Side-chain swaps in a minibinder against a Rhodospirillales toxin

The target is a toxin from Rhodospirillales, or possibly one domain of it: MIYKTTRRADQDIIEIYLHGASTFGVDQAERYVEGMVAAFELLARNPQLARNRTEFDPPVRLHPYQSHMIAYVTRDDGILIIRVLHGRQAWERCLS

The starting binder is a helical miniprotein of 81 residues: SLLNYESEEDLKGEMAKFLKTMLRNGQGKFFAALVAKAAAGDDEEDDDEFVEEQAKKRKVSPEVAEQGKGMMKLMREALRA

The predicted pose of the binder on its target:
């Protein structure tokens, strides 16, 4: 089982790294993103870990990671990471 | 493919792919050094020498060093905004 990231998810990831590096330092930003990637790998091995949230259109699964929320969908061979958004963001507006 | 960075969003996407690869290989400090130089907005004439110096310091392979040189150009474009 594998994970892939959308173009928007990759933008989210690099922006999180850059903000973390400038605010908290490179070491902390590295550990944060390393843990995030490990969470992606865990979700790829367990695609149904988070429940499917049909209140969104299209439906997505939401898994918390630290101060962010990982939005993903299942695929035949794993998962696709749609976004990684800060916990204060309005998910309906960001996902629609 | 040939045109992987036609917009600022494409450039940041390529940075993220490189970041993920560097972290998986334990080479995050190489990535961090390149980003810091690109973000400083200083003279880019020395970029290739800088990347080679960092590659030796971090003991990354020649292949990764060459990828780093290309990545510096992308980083400068992506961080200009």
């Amino acid at each position: 089982m594998i994970y892939k990231t959308t173009r928007r998810a990759d933008q989210d990831i690099i922006e999180i790294y850059l903000h973390g590096a400038s605010t908290f330092g490179v070491d902390q930003a590295e550990r944060y993103v390393e843990g995030m990637v490990a969470a992606f790998e865990l979700l790829a091995r367990n695609p149904q870990l988070a429940r499917n949230r049909t209140e969104f259109d299209p439906p997505v699964r939401l898994h918390p990671y630290q101060s962010h929320m990982i939005a993903y969908v299942t695929r035949d061979d794993g998962i696709l990471i749609i976004r990684v958004l800060h916990g204060r963001q309005a998910w309906e507006r960001c996902l629609s | 493919s040939l045109l992987n960075y036609e917009s600022e969003e494409d450039l940041k996407g390529e940075m993220a792919k490189f970041l993920k690869t560097m972290l998986r290989n334990g080479q995050g400090k190489f990535f961090a050094a390149l980003v810091a130089k690109a973000a400083a907005g200083d003279d880019e004439e020395d970029d290739d020498e800088f990347v080679e110096e960092q590659a030796k310091k971090r003991k990354v392979s020649p292949e990764v060093a060459e990828q780093g040189k290309g990545m510096m150009k992308l980083m400068r474009e992506a961080l200009r905004a």

The site is mostly helical. The target offers nonpolar surface at I14, Y17, V26 and V33, alongside charged side chains that include R7, D10, E15, D27 and E30, while T5 contributes from a strand. All structures and binding effects described here come from computation, and only experiments could confirm them.

From the binder's first helix, E9 meets target Q11, A16 lies against target D10, K12, M15 and L19 gather around target I14, and L23 covers target E30, V33 and E34. Binder D10, K12 and K20 form salt bridges with target R7, E15 and D10, respectively. From the second helix, F31 rests on target I14 and Y17, A32 touches target V26, and K29 pairs with target D27 and E30.

Each design is compared with the baseline, meaning the best sequence so far, and its swaps carry forward only if it scores above that baseline.

The first design combines K12W and A16L, and it scores far below the starting sequence. Tryptophan lies against target Q11 and I14 but gives up lysine's salt bridge to E15, while leucine reaches beyond target D10 to I13 and I14. The binder shifts, and its K20 leaves target T5 and D10 for a hydrogen bond with target Y3. The added bulk may displace useful polar contacts, though neither swap can be blamed alone.

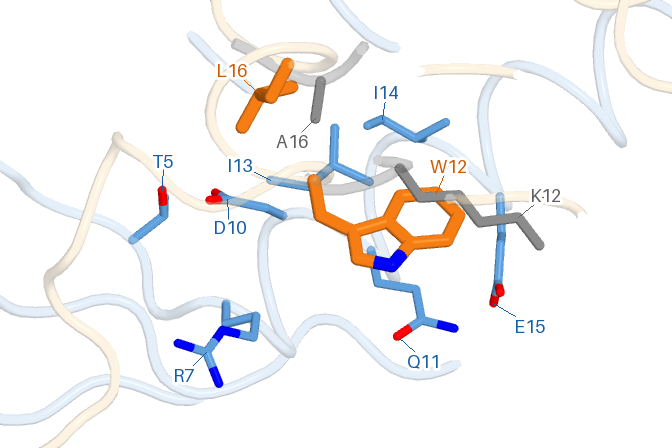
K12W and A16L near target D10, Q11, I13, I14 and E15, with old side chains in gray, new ones in orange and target residues in blue. Each close-up shows one of several predicted models, with close polar atoms joined by dashes; the discussion ignores those that don't recur across predictions.

With K12A alone, the modelled interaction gets weaker. Alanine touches target Q11 but reaches neither I14 nor E15, and binder L19 and F31 also lose touch with target I14. This suggests that lysine does double duty, covering a hydrophobic residue with its carbon chain while its charged tip meets an acid.

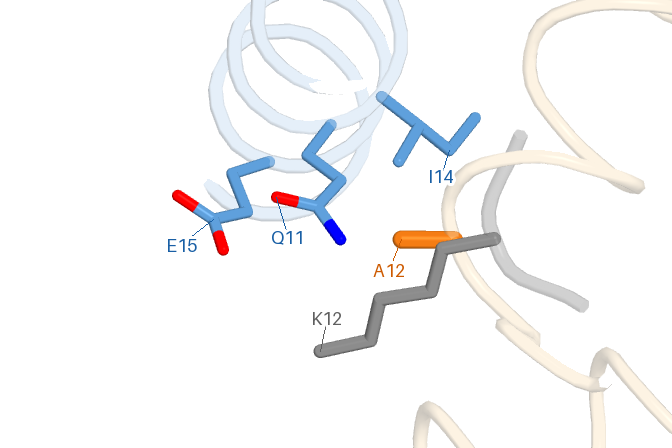
K12A beside target Q11, I14 and E15.

Making E9N, A16K and A32W together gives a design that scores far below the baseline. The original residues contact target Q11, D10 and V26, respectively, but the variant cannot be placed reliably, so its contacts are unknown. A lysine near target D10 looks attractive by charge, yet there may be too little room for large side chains in place of both alanines.

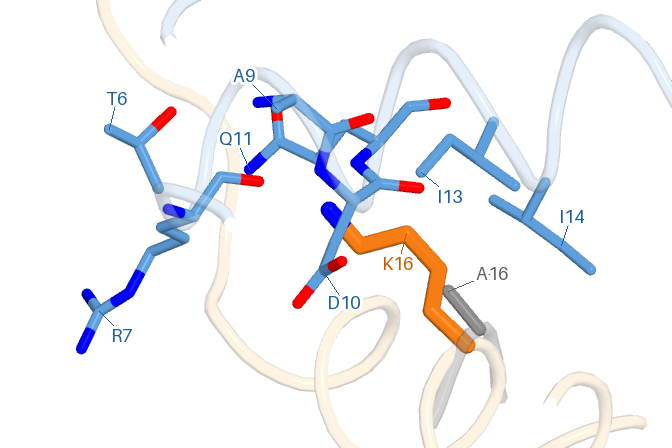
A16K, overlaid on the baseline pose, near target R7, D10, Q11, I13 and I14.

The next design pairs K12R with G13V and scores above the baseline. Arginine stays on target I14, although the salt bridge to E15 is absent in this model. Where glycine only grazes target D10, valine sits against R7, D10 and Q11. Even polar residues have carbon stems that a nonpolar side chain can cover, which may explain the gain. Both swaps enter the baseline.

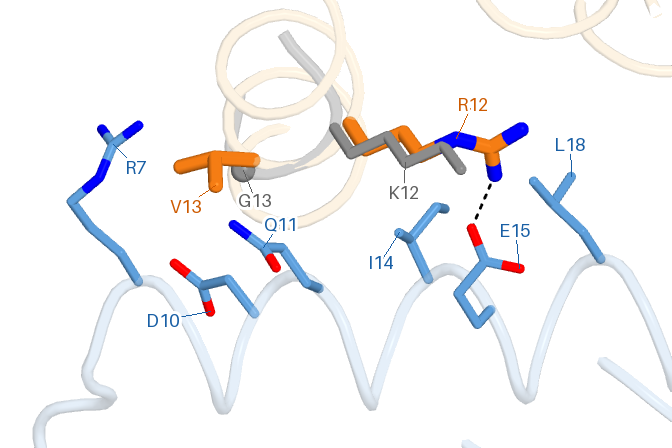
K12R and G13V with target R7, D10, Q11, I14 and E15.

When R12K, V13G and K29F are applied, the modelled interaction gets much weaker, and no dependable binding arrangement emerges. The first two swaps restore the original residues, so this is the starting sequence plus K29F. That casts suspicion on phenylalanine, which cannot reproduce lysine's salt bridges with target D27 and E30, although losing valine's packing may add to the drop.

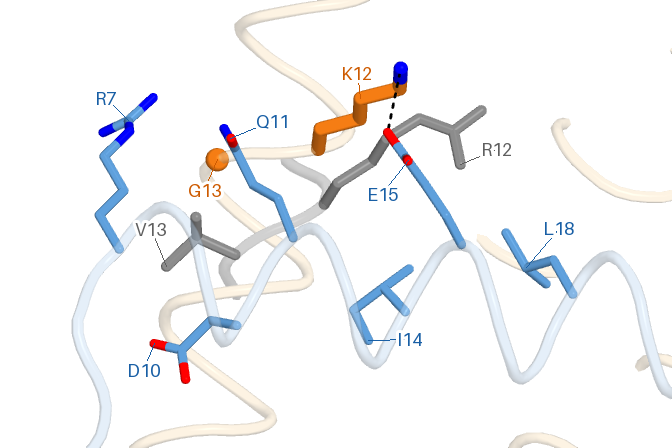
R12K and V13G with target R7, D10, Q11, I14 and E15.

A design carrying R12W and L23R scores far below the baseline. Tryptophan spreads over target Q11, I14, E15 and L18, while arginine trades leucine's packing on target E30, V33 and E34 for a salt bridge to E30. Binder V13 also loses target D10, and binder M15 loses target I14. Broader contact at one position apparently fails to repay the packing lost along the helix.

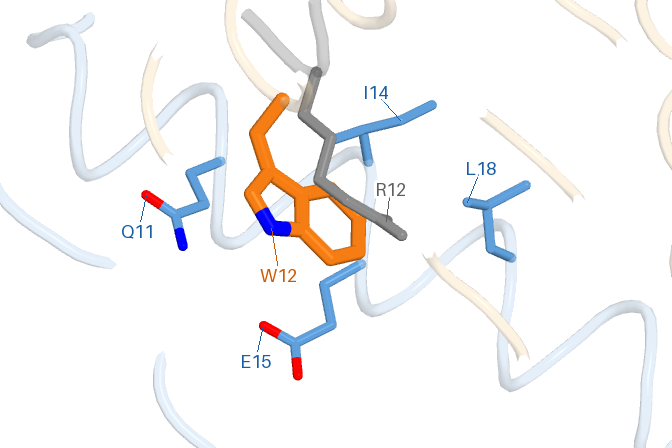
R12W alongside target Q11, I14, E15 and L18.

M75I, in the binder's fourth helix, makes the modelled interaction stronger. Neither methionine nor isoleucine has a lasting contact with the target, so direct contacts do not explain the gain. Elsewhere, binder R12 picks up target Q11, binder V35 reaches target L18, and binder K29 regains a backbone hydrogen bond to target E30. The branched side chain may adjust how the binder's helices settle together. I75 joins R12 and V13 in the baseline.

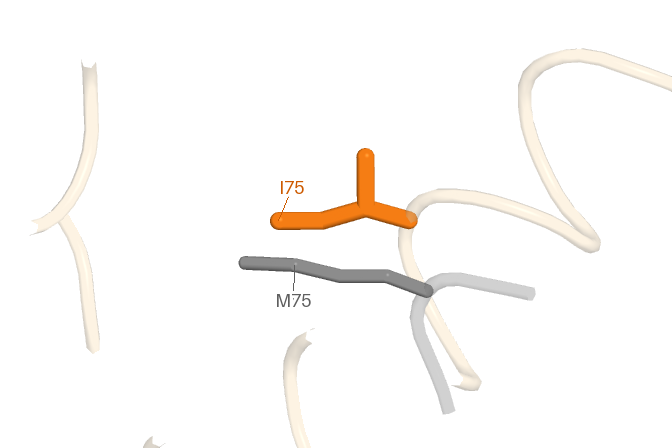
M75I, with no target residue near enough to be drawn.

With F31Y, the design scores about level with the baseline. Tyrosine keeps the ring contact with target Y17 but loses I14, and the contacts of binder R12 with target Q11 and binder V35 with target L18 lapse. The added hydroxyl seems tolerated without offering a benefit, so F31 stays.

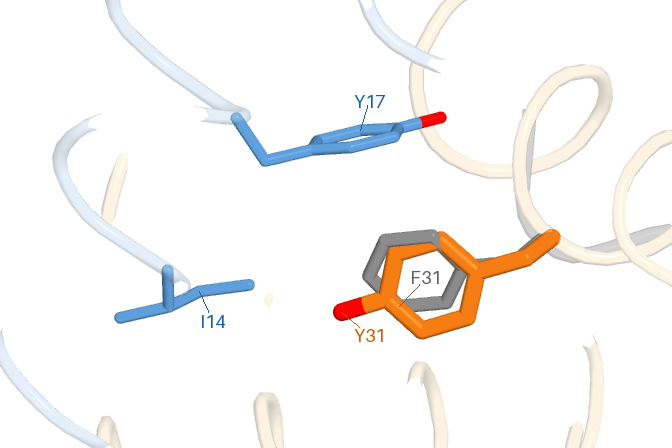
F31Y next to target I14 and Y17.

Introducing A16D, V35K and A36K makes the modelled interaction much weaker and leaves the binder's placement uncertain. In the baseline, A16 faces target D10, V35 nestles among target Y17, L18 and V26, and A36 also touches V26. Aspartate would put like charges together, and the lysines would bring charge onto a nonpolar patch. Either could be costly, but this design does not separate them.

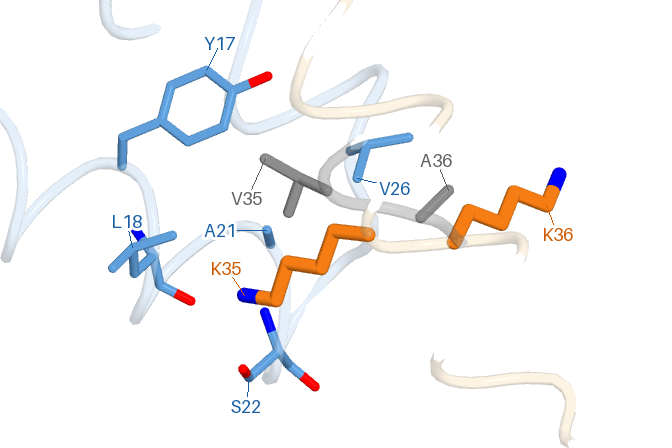
V35K and A36K, overlaid on the baseline pose, near target Y17, L18, A21, S22 and V26.

The pair E9D and V35L scores below the baseline. Aspartate still touches target Q11, and leucine keeps target Y17 and L18, but both it and binder A36 lose target V26. Binder R12 also packs less against target Q11 and E15. Both swaps preserve chemical character, so the loss probably reflects side-chain length or shape.

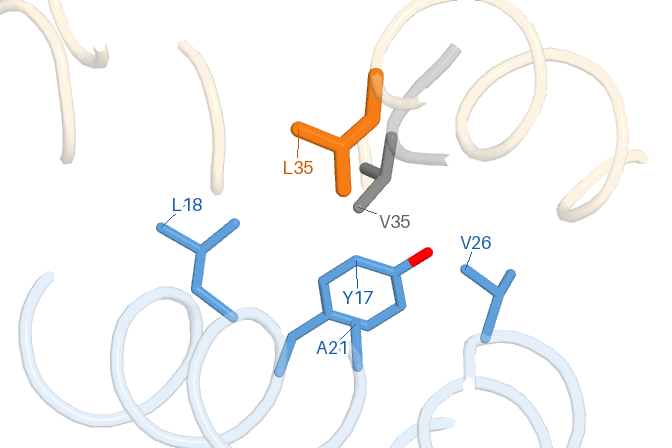
V35L among target Y17, L18, A21 and V26.

Together, E9A, K29V and A32R leave the modelled interaction essentially unchanged. Alanine only brushes target R7 and Q11. Valine keeps the backbone hydrogen bond to target E30 but loses the salt bridge, while the new arginine pairs with target D27 and E30 and still covers V26. Positive charge at binder position 32 may thus stand in for that at 29. None of these swaps is kept.

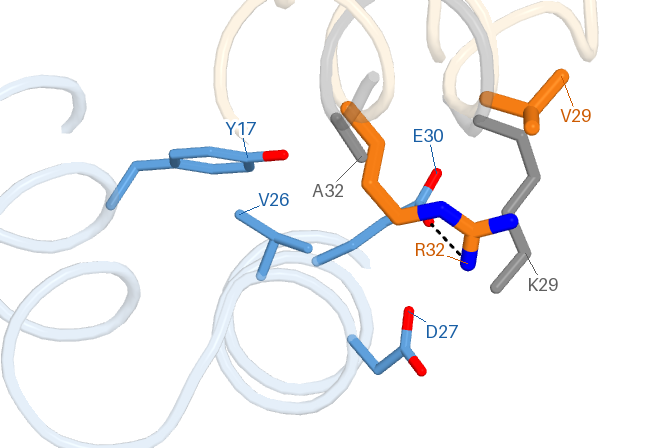
A32R and K29V near target Y17, V26, D27 and E30.

F31G on its own scores far below the baseline, with no trustworthy model of the complex. Glycine removes the ring that covers target I14 and Y17, and its flexibility may also loosen the second helix. Since tyrosine is tolerated here, the likely requirement is a substantial side chain, such as an aromatic ring, against target Y17.

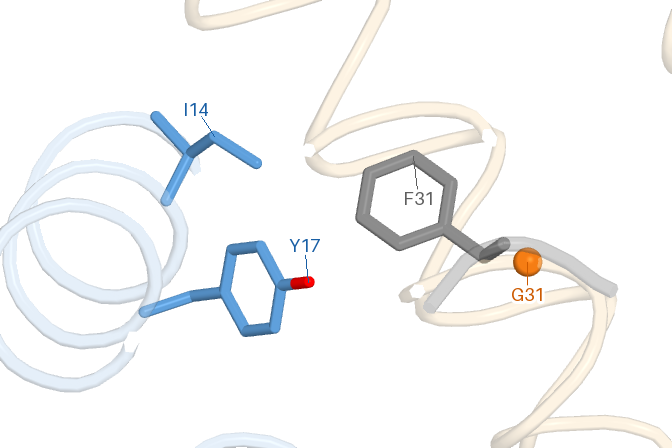
F31G next to target I14 and Y17.

Under the single swap V13G, the modelled interaction gets weaker. Valine rests on target R7 and D10, whereas glycine makes no consistent contact. This isolates a residue that first arrives alongside K12R, and shows that valine contributes in its own right, plausibly through packing and by making the helix less flexible.

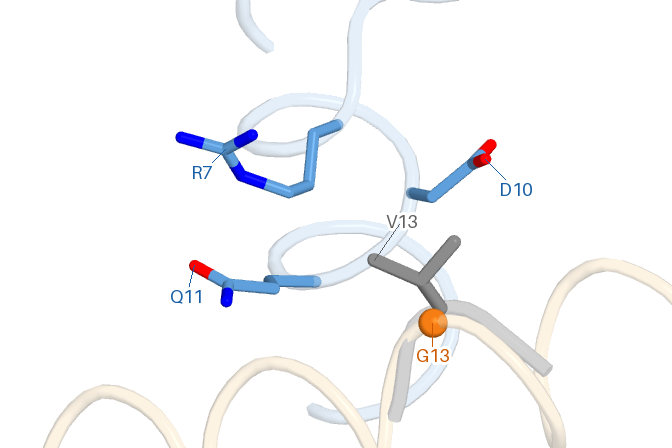
V13G beside target R7, D10 and Q11.

Combining R12N with M15V yields a design that scores far below the baseline. In the current baseline, R12 lies along target Q11, I14 and E15 and forms a salt bridge with E15. Asparagine keeps only Q11 and I14. Valine retains methionine's contact with target I14 but misses L18. Both replacements are shorter, which suggests that reach matters on this stretch of the target helix.

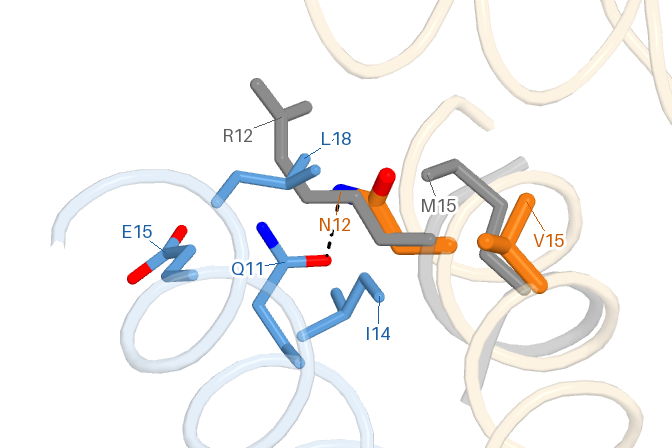
R12N and M15V with target Q11, I14, E15 and L18.

With R12M, L19A and K20R, the modelled interaction becomes much weaker, and the new contacts cannot be read with confidence. Methionine lacks the charge that pairs with target E15, and alanine removes most of the side chain lying on target Y17. Arginine changes the geometry of the group that bonds to target T5 and D10. Any of these could contribute.

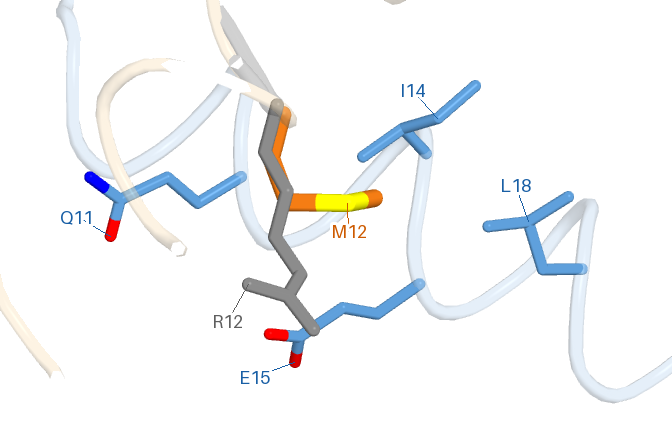
R12M alongside target Q11, I14, E15 and L18.

Another design joins A16I to K20R and scores far below the baseline, again without a reliable placement. Isoleucine adds branched bulk where alanine sits close to target D10, and arginine puts a larger charged group near the same residue one helical turn along. Crowding is a reasonable guess, although neither swap is tested alone.

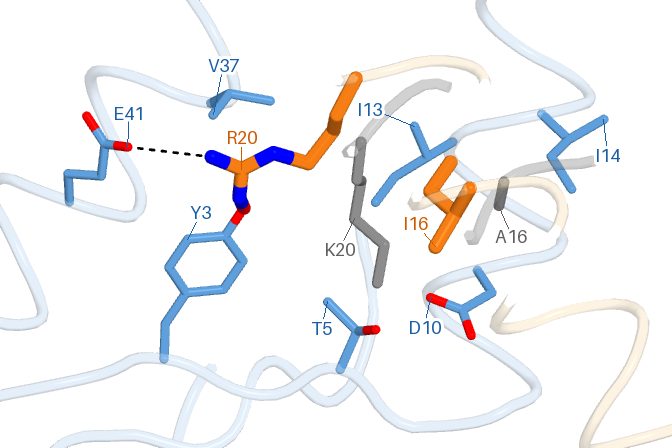
K20R and A16I near target Y3, T5, D10, I13 and I14.

The swaps F31V and A36W make the modelled interaction much weaker, and the binder finds no well-defined position. Valine takes away the ring on target I14 and Y17, echoing F31G, while tryptophan must fit where alanine meets target V26. Both new residues are hydrophobic, so it appears to matter where the bulk goes.

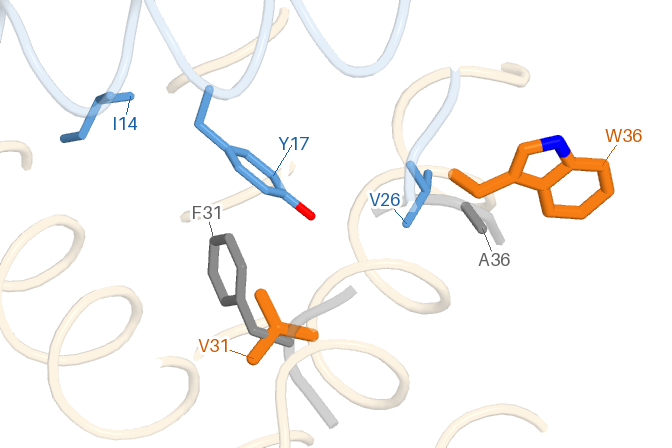
F31V and A36W with target I14, Y17 and V26.

A design with R12K, K20L and Q67K scores above the baseline. Lysine at position 12 preserves the contacts with target Q11, I14 and E15, including the salt bridge. Leucine gives up the polar bonds to target T5 and D10 and settles on target I13, while binder K17 takes over the pairing with D10. Position 67, in the fourth helix, has no persistent target contact before or after. The gain may come from adding hydrophobic contact while target D10 keeps a partner, but no swap is isolated. All three are kept.

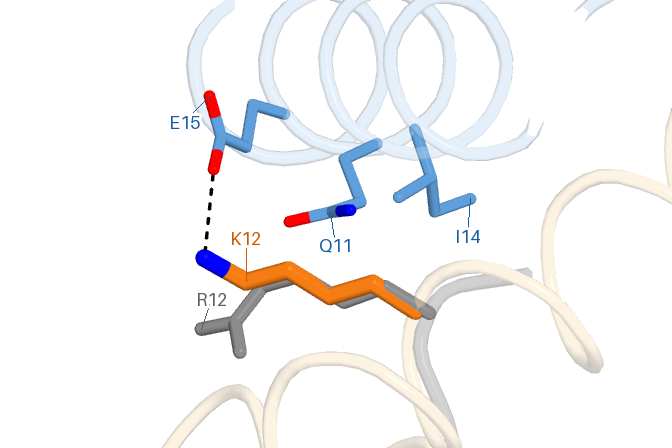
R12K beside target Q11, I14 and E15.

This design is the best overall and scores far above the start, from which it differs by G13V, K20L, Q67K and M75I. Its interface is predicted with confidence, and its sequence is: SLLNYESEEDLKVEMAKFLLTMLRNGQGKFFAALVAKAAAGDDEEDDDEFVEEQAKKRKVSPEVAEKGKGMMKLIREALRA

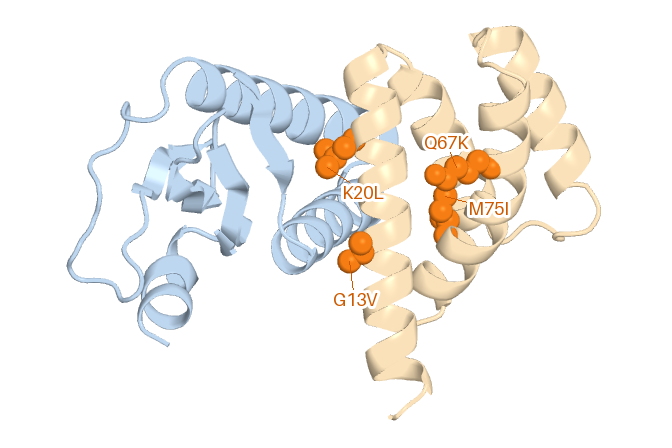
The whole final complex, with the target in pale blue, the binder in pale orange and side chains that differ from the start as orange spheres.

Against this target, the predictions favor a binder whose first two helices cover the nonpolar surface and supply positive charge to the nearby acids. On the first helix, that means lysine or arginine at position 12 to span target I14 and E15, and valine over glycine at 13 against target R7 and D10. Binder M15, L19 and L23 provide hydrophobic cover for target I14, Y17 and V33. Leucine at 20 fits against target I13 in a design where binder K17 pairs with target D10.

On the second helix, the predictions favor an aromatic ring at position 31 against target Y17, valine at 35 among target Y17, L18 and V26, and a positive charge near target E30, supplied from position 29 or apparently from 32. Away from the interface, isoleucine is preferred to methionine at 75.

The clearest things to avoid are stripping the side chains from binder positions 12, 13 and 31, since each such swap alone weakens predicted binding. Designs with bulk or charge in place of A16 or A36, or with charge in place of L23 or V35, also score far lower, though those warnings rest on combined swaps and are less certain for any one position.